Biochemist: What is the target, and where does the binder sit?

Structural biologist: It is a DUF4124 domain-containing protein from Methylomonas, possibly just one domain of it. The binder, a nanobody, sits on a mostly helical site with charged and hydrophobic residues. All structures and binding outcomes here are computed rather than measured.

Biochemist: The target sequence is: MKPLLYIVAATCVMAIPPAANAAAYKCTVAGKVVYQQSPCAGEGNAVKIDNDTEEKKLNRQMESQEAARRRQELDNMAKGVDRRNAQEINTQMQILENQRQRQEALDFHRRRAEEYRALEEESKIHGSEYMEVWGRNHAEEQEKRANELQ

The starting nanobody is: QVQLQESGGGLVQPGGSLRLSCAASGDISSINVVGWYRQAPGHQRELVAVKFDGEPAIYTESVKGRFTISRDNARKMVYLQMNSLKPEDTAVYYCNAIARPSSRPSGRPRSYWGQGTQVTVSS

The two are predicted to dock like this:
């Protein structure tokens, strides 16, 4: 299903031909004007275009509009790529920061457990049974928290 | 290389007060656990107070409400404020720290002791 984008009636596919021939036909089909290289189809009036300036102005306008559209499309694509890249970088940075924080918490709980175990050991030698149990229980809590972060 | 030095002991009358100090020096990165222990003649060394960073201090029952352990991390000092002293508090008081040497910060914590300071409570 082809849209008609030239000045001649809605039944034709129009490609904009190169302006290779300055002399072309101005055809009226279904009330629309079409510029073409071939004689007009059907019973429409044919006017040969001898004014090179008019055809060149139209071609330049069409080329300028197409160039502007292409520039806009490329700019939109570039902005989309830049935005996607920034989002991906931010996501990776967040993952790395979360991993760092998890490792720091793990290291903290392990080190604290070792300190409670050292108190448990001292309490066996020089302290009380109460403090031995207290040290053991707190060490085990820290070891549990460390295991939850692995 | 790690040294703990107690001071502030002496002779005091019943009901009196003393403040013990313990200075930590040498190859020590941080002190995470501090404690005070005491040893009376003919007895084993016993816990008086212990303090972990971020935890409430813990005291043996006989000194609760009378003794307060505290610390100054910037000066590497540990204190024991002893109030309402009784004759049964007479002992040699020892400072204890559980810490890692600065030369081995990832190693296992070690226990360090001072030489002790005498506290005598008598009329």
């Amino acid at each position: 299903m082809k849209p008609l984008l030239y000045i001649v009636a809605a039944t034709c596919v129009m490609a904009i031909p190169p302006a290779a021939n300055a002399a072309a036909y101005k055809c009226t089909v279904a009330g629309k004007v079409v510029y073409q290289q071939s004689p007009c189809a059907g019973e429409g009036n044919a006017v040969k275009i001898d004014n090179d300036t008019e055809e060149k102005k139209l071609n330049r306008q069409m080329e300028s509009q197409e160039a502007a559209r292409r520039r806009q499309e490329l700019d939109n694509m570039a902005k989309g790529v830049d935005r996607r890249n920034a989002q991906e970088i931010n996501t990776q940075m967040q993952i790395l920061e979360n991993q760092r924080q998890r490792q720091e918490a793990l290291d903290f709980h392990r080190r604290r457990a070792e300190e409670y175990r050292a108190l448990e050991e001292e309490s066996k030698i020089h302290g009380s049974e109460y403090m031995e149990v207290w040290g053991r229980n707190h060490a085990e809590e820290q070891e549990k928290r460390a295991n939850e972060l692995q | 290389q790690v040294q703990l030095q107690e001071s502030g002991g002496g002779l005091v009358q019943p009901g009196g007060s003393l403040r013990l100090s313990c200075a930590a020096s040498g190859d020590i990165s941080s002190i995470n656990v501090v404690g005070w222990y005491r040893q009376a003649p003919g007895h084993q060394r016993e816990l008086v107070a212990v303090k972990f960073d971020g935890e409430p201090a813990i005291y043996t029952e006989s000194v609760k409400g009378r003794f307060t352990i505290s610390r100054d991390n910037a000066r590497k000092m540990v204190y024991l404020q002893m109030n309402s002293l009784k004759p049964e508090d007479t002992a040699v008081y020892y400072c204890n720290a559980i810490a890692r040497p600065s030369s081995r910060p990832s190693g296992r914590p070690r226990s360090y002791w001072g030489q002790g300071t005498q506290v005598t409570v008598s009329s």

Numbering runs sequentially along each chain. In the binder's CDR2, E55 hydrogen-bonds to target Y116. Does E55F damage binding?

Structural biologist: It does; predicted binding suffers. F55 lies against target W134 and H138, which apparently fails to repay the lost hydrogen bond and charge.

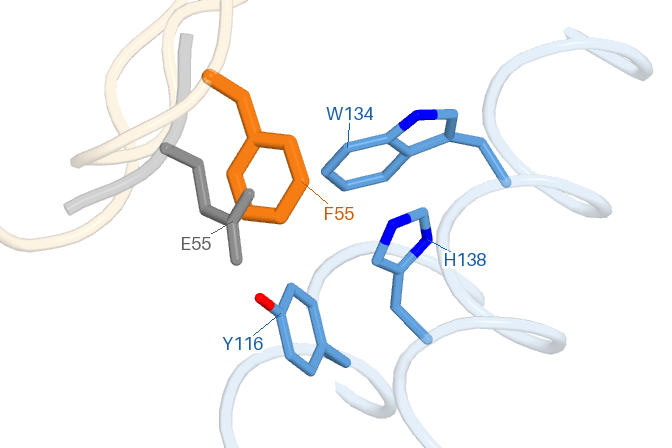
E55F is shown with target Y116, W134 and H138, with the old side chain gray, the new one orange and target residues blue. In every panel, a dashed line is a polar contact in that particular model; the text follows the consensus of the predictions, so the two can differ.

Biochemist: R100 in CDR3 forms salt bridges with target E114 and E115 and rests against the like-charged R111. Would R100A be preferred over the starting design?

Structural biologist: No, the start is predicted to bind better. The variant has no reliable pose, though alanine is presumably too short to cover that patch.

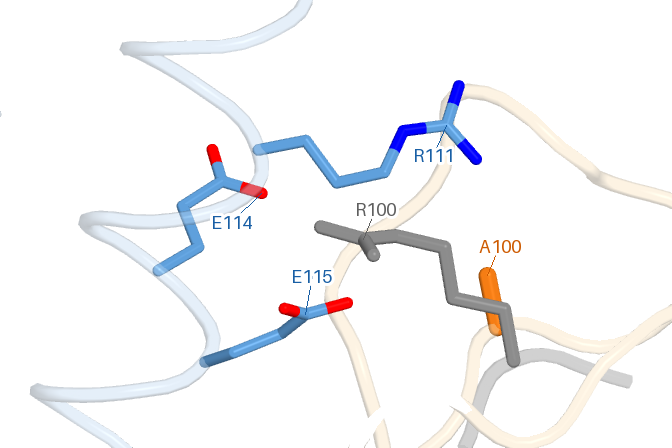
R100A is shown with target R111, E114 and E115.

Biochemist: S106 in CDR3 only grazes target R111. Is S106G likely to reinforce the interaction?

Structural biologist: No, predicted binding stays about the same. G106 makes no lasting contact, and the serine probably contributes little. It stays anyway, since only improvements carry forward.

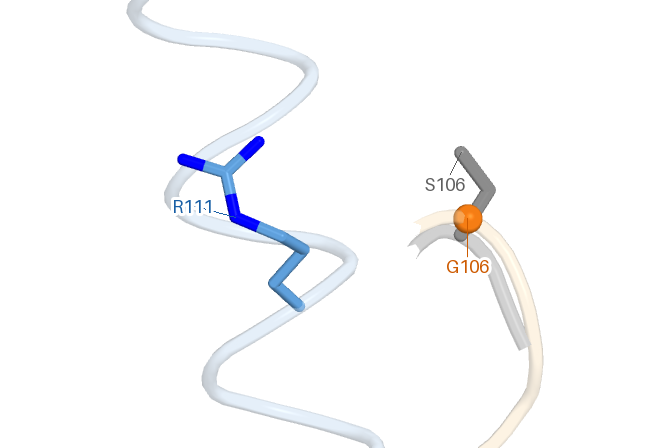
S106G is shown with target R111.

Biochemist: Back at binder R100, beside target R111, E114 and E115, does R100Q hurt or help?

Structural biologist: It hurts predicted binding badly. No dependable pose emerges. Glutamine gives up the salt bridges and may offer too little surface in exchange, but why it costs so much is unclear.

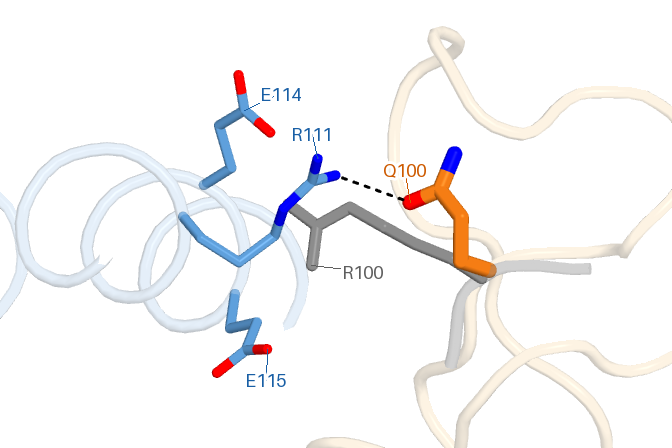
R100Q is shown with target R111, E114 and E115.

Biochemist: Could R100E, reversing the charge facing those same residues, boost affinity?

Structural biologist: No, it is expected to reduce binding sharply. Its placement is uncertain, but repulsion from target E114 and E115 plausibly outweighs any attraction to R111.

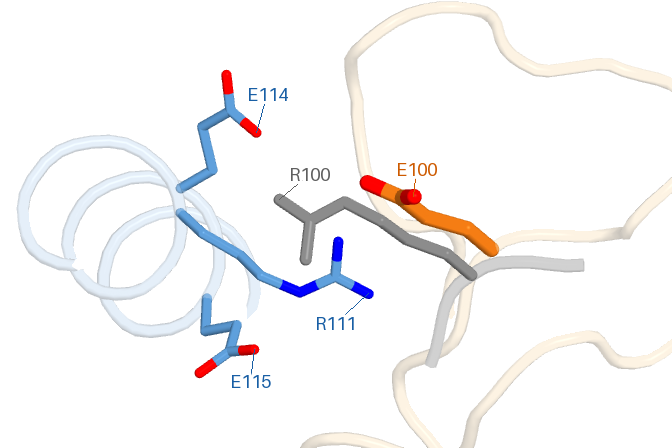
R100E is shown with target R111, E114 and E115.

Biochemist: I98 in CDR3 sits against target A118 and L119. Does I98P damage binding?

Structural biologist: Yes, predicted binding suffers greatly, and there is no trustworthy pose to inspect. Proline may both remove a close hydrophobic fit and distort the backbone entering the loop.

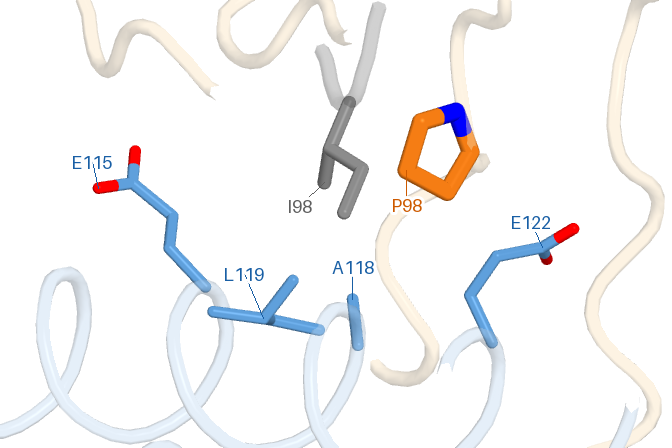
I98P is shown with target E115, A118, L119 and E122.

Biochemist: P105 in CDR3 has a backbone hydrogen bond to target R111. Would P105S be preferred over the best design so far?

Structural biologist: No, neither is predicted to bind better. S105 has no consistent contact with the target, suggesting that this bond is dispensable.

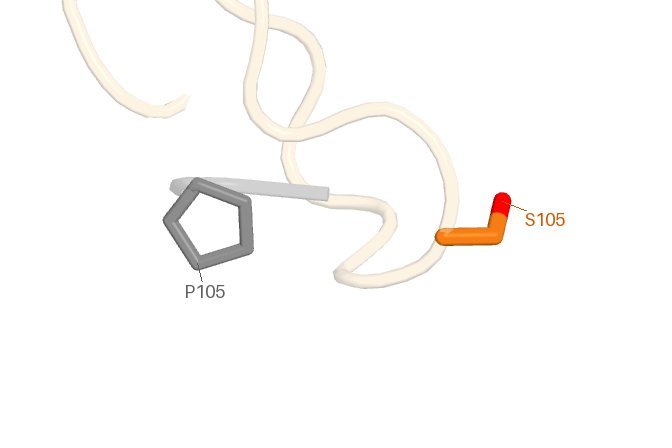
P105S is shown with the old binder laid onto the new pose and no target residue close enough to draw.

Biochemist: Is P105E, putting an acid at that contact with target R111, likely to reinforce the interaction?

Structural biologist: No, the prediction leaves it about as it is. E105 merely brushes R111 without forming a salt bridge, so this part of the loop seems peripheral.

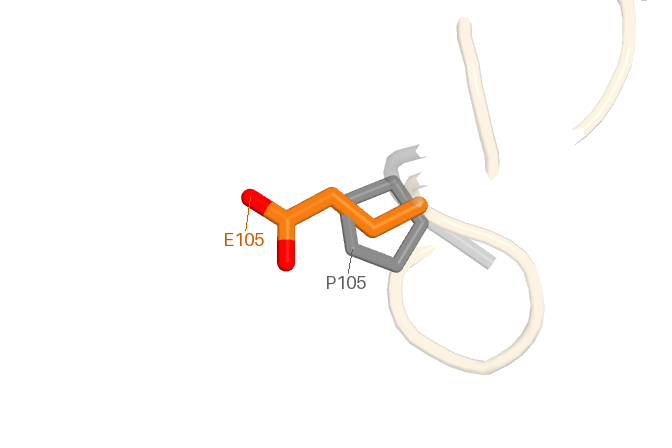
P105E is shown with no target residue close enough to draw.

Biochemist: I58 in CDR2 touches target M131 and W134. Does I58M hurt or help?

Structural biologist: Neither, by the prediction. M58 keeps both contacts and reaches target Y130, while binder W113 loses its hydrogen bond to target E122. The changes may offset each other, and the start remains the best design so far.

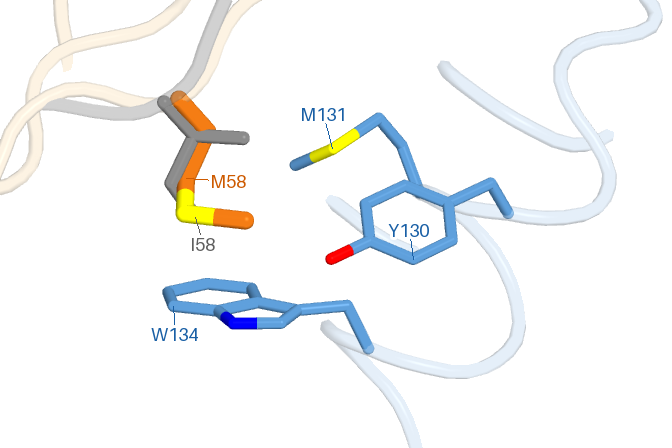
I58M is shown with target Y130, M131 and W134.

Biochemist: Could R100W boost affinity, replacing the arginine that pairs with target E114 and E115 next to R111?

Structural biologist: Yes, it is predicted to boost binding, and this becomes the best design so far. W100 lies across all three residues and hydrogen-bonds to E115. Its broad ring probably replaces the salt bridges with packing that alanine, glutamine and glutamate cannot supply, while avoiding repulsion from R111.

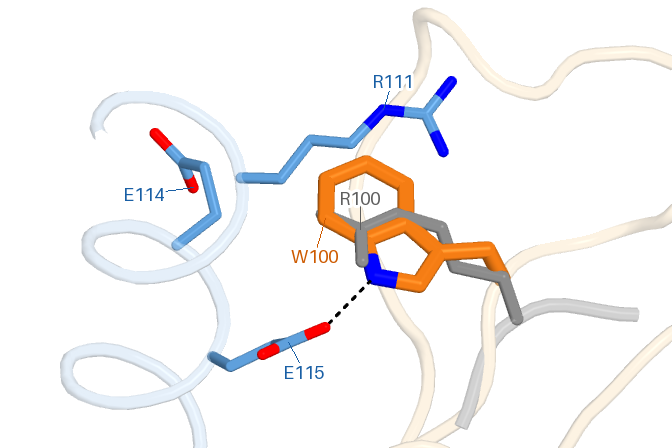
R100W is shown with target R111, E114 and E115.

Biochemist: With R100W carried forward, P109 in CDR3 rests on target E114. Does P109Q damage binding?

Structural biologist: It does; computed binding falls steeply. The variant cannot be placed with confidence, so contacts offer no explanation. Proline's rigidity may help hold CDR3 in shape.

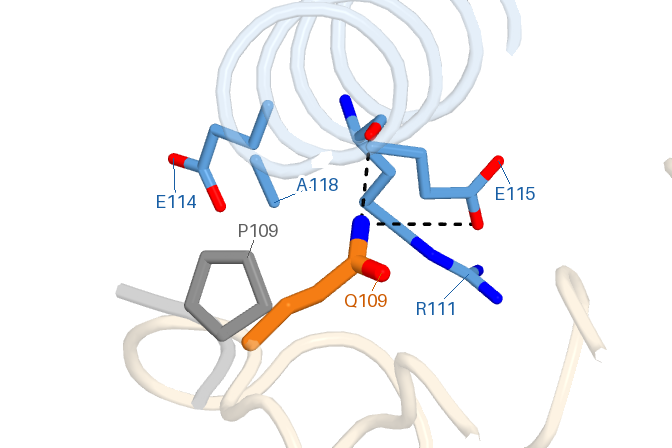
P109Q is shown with target R111, E114, E115 and A118.

Biochemist: In the best design so far, binder E55 forms a salt bridge with target R112. Would E55W be preferred?

Structural biologist: No, the design with E55 is predicted to bind far better. W55 hydrogen-bonds to target Y116 and meets W134 and H138. Binder V50 and F52 gain contact with target M131, and I58 with Y130, but binder V33 loses target E115, and F52 loses both R112 and E115. As with phenylalanine, an aromatic here reaches toward W134, apparently a poor trade for the acid.

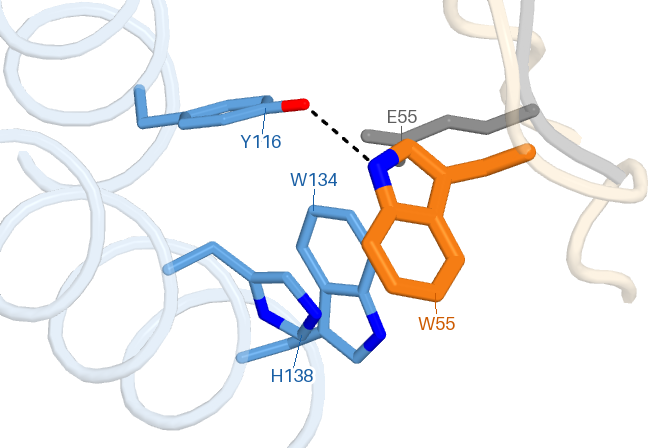
E55W is shown with target Y116, W134 and H138, with the old binder laid onto the new pose.

Biochemist: N32 in CDR1 touches target E115 and hydrogen-bonds to it. Is N32S likely to reinforce the interaction?

Structural biologist: No, it is predicted to undermine it. S32 makes the same kinds of contact with E115, so the contacts don't explain the loss.

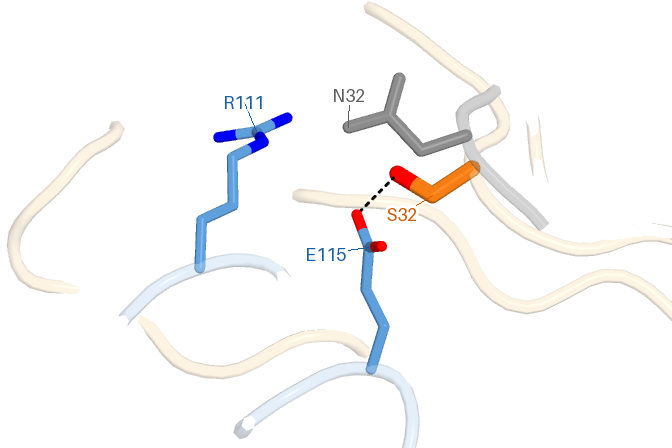
N32S is shown with target R111 and E115.

Biochemist: Binder I58 now contacts only target W134. Does I58Y hurt or help?

Structural biologist: It helps predicted binding and joins R100W in the best design so far. Y58 spans target Y130, M131 and W134. Methionine reaches these too, without benefit in the starting design, so the advantage may come from a flat, rigid ring against this aromatic patch.

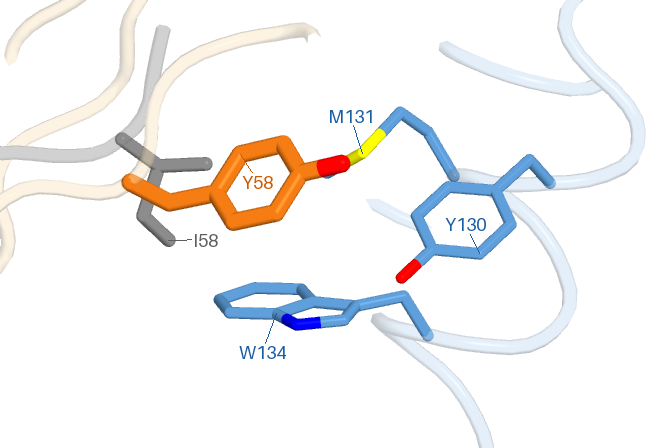
I58Y is shown with target Y130, M131 and W134.

Biochemist: Could I98Y boost affinity, enlarging the binder side chain that meets target A118 and L119?

Structural biologist: No, it is expected to reduce binding. Y98 still touches both, but binder S111 loses its hydrogen bond and packing with target E122, and binder N32 loses its packing against E115. The larger ring may push neighboring contacts apart.

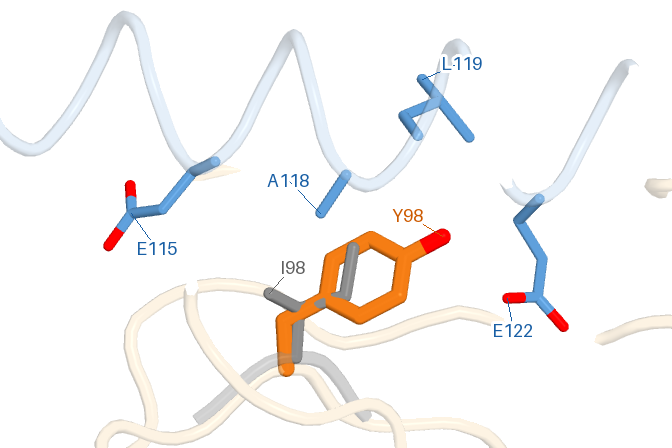
I98Y is shown with target E115, A118, L119 and E122.

Biochemist: F52 in CDR2 nestles among target R112, E115, Y116, L119 and W134. Does F52D damage binding?

Structural biologist: Yes, predicted binding suffers severely. D52 forms a salt bridge with R112 and both touches and hydrogen-bonds to Y116, but leaves the others. Binder E55 loses its own bonds to R112 and Y116 and meets target W134 and H138 instead. Binder V33 also loses target E115, while V50 gains M131. The aspartate seems to take over E55's partners while sacrificing central hydrophobic packing.

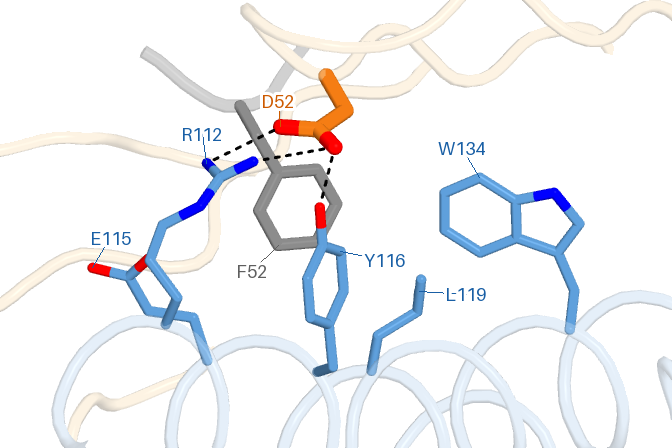
F52D is shown with target R112, E115, Y116, L119 and W134.

Biochemist: Which design is best overall?

Structural biologist: I58Y/R100W, which is predicted to bind far better than the start, with moderate confidence in its modelled interface. Its sequence is: QVQLQESGGGLVQPGGSLRLSCAASGDISSINVVGWYRQAPGHQRELVAVKFDGEPAYYTESVKGRFTISRDNARKMVYLQMNSLKPEDTAVYYCNAIAWPSSRPSGRPRSYWGQGTQVTVSS

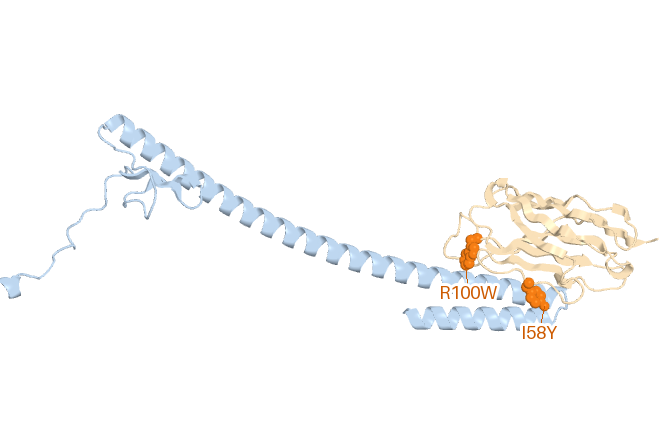
The whole final complex is shown with the target pale blue, the binder pale orange and the I58Y/R100W side chains as orange spheres.

Biochemist: What does this target want from a binder?

Structural biologist: The predictions favor aromatic side chains at three binder positions: F52 at the center around target Y116 and L119, Y58 against target Y130, M131 and W134, and W100 across target R111, E114 and E115. Around them, they favor keeping the binder's acidic E55 for target R112 and Y116, polar N32 for E115, aliphatic I98 for A118 and L119, and proline at 109 beside E114. The substitutions tried at binder 105 and 106 make little predicted difference.

They disfavor alanine, glutamine or glutamate at 100, aspartate at 52, serine at 32, glutamine at 109 and proline at 98. Aromatics also need the proper place: at 55 and 98 they touch the target but cost other contacts, and predicted binding falls.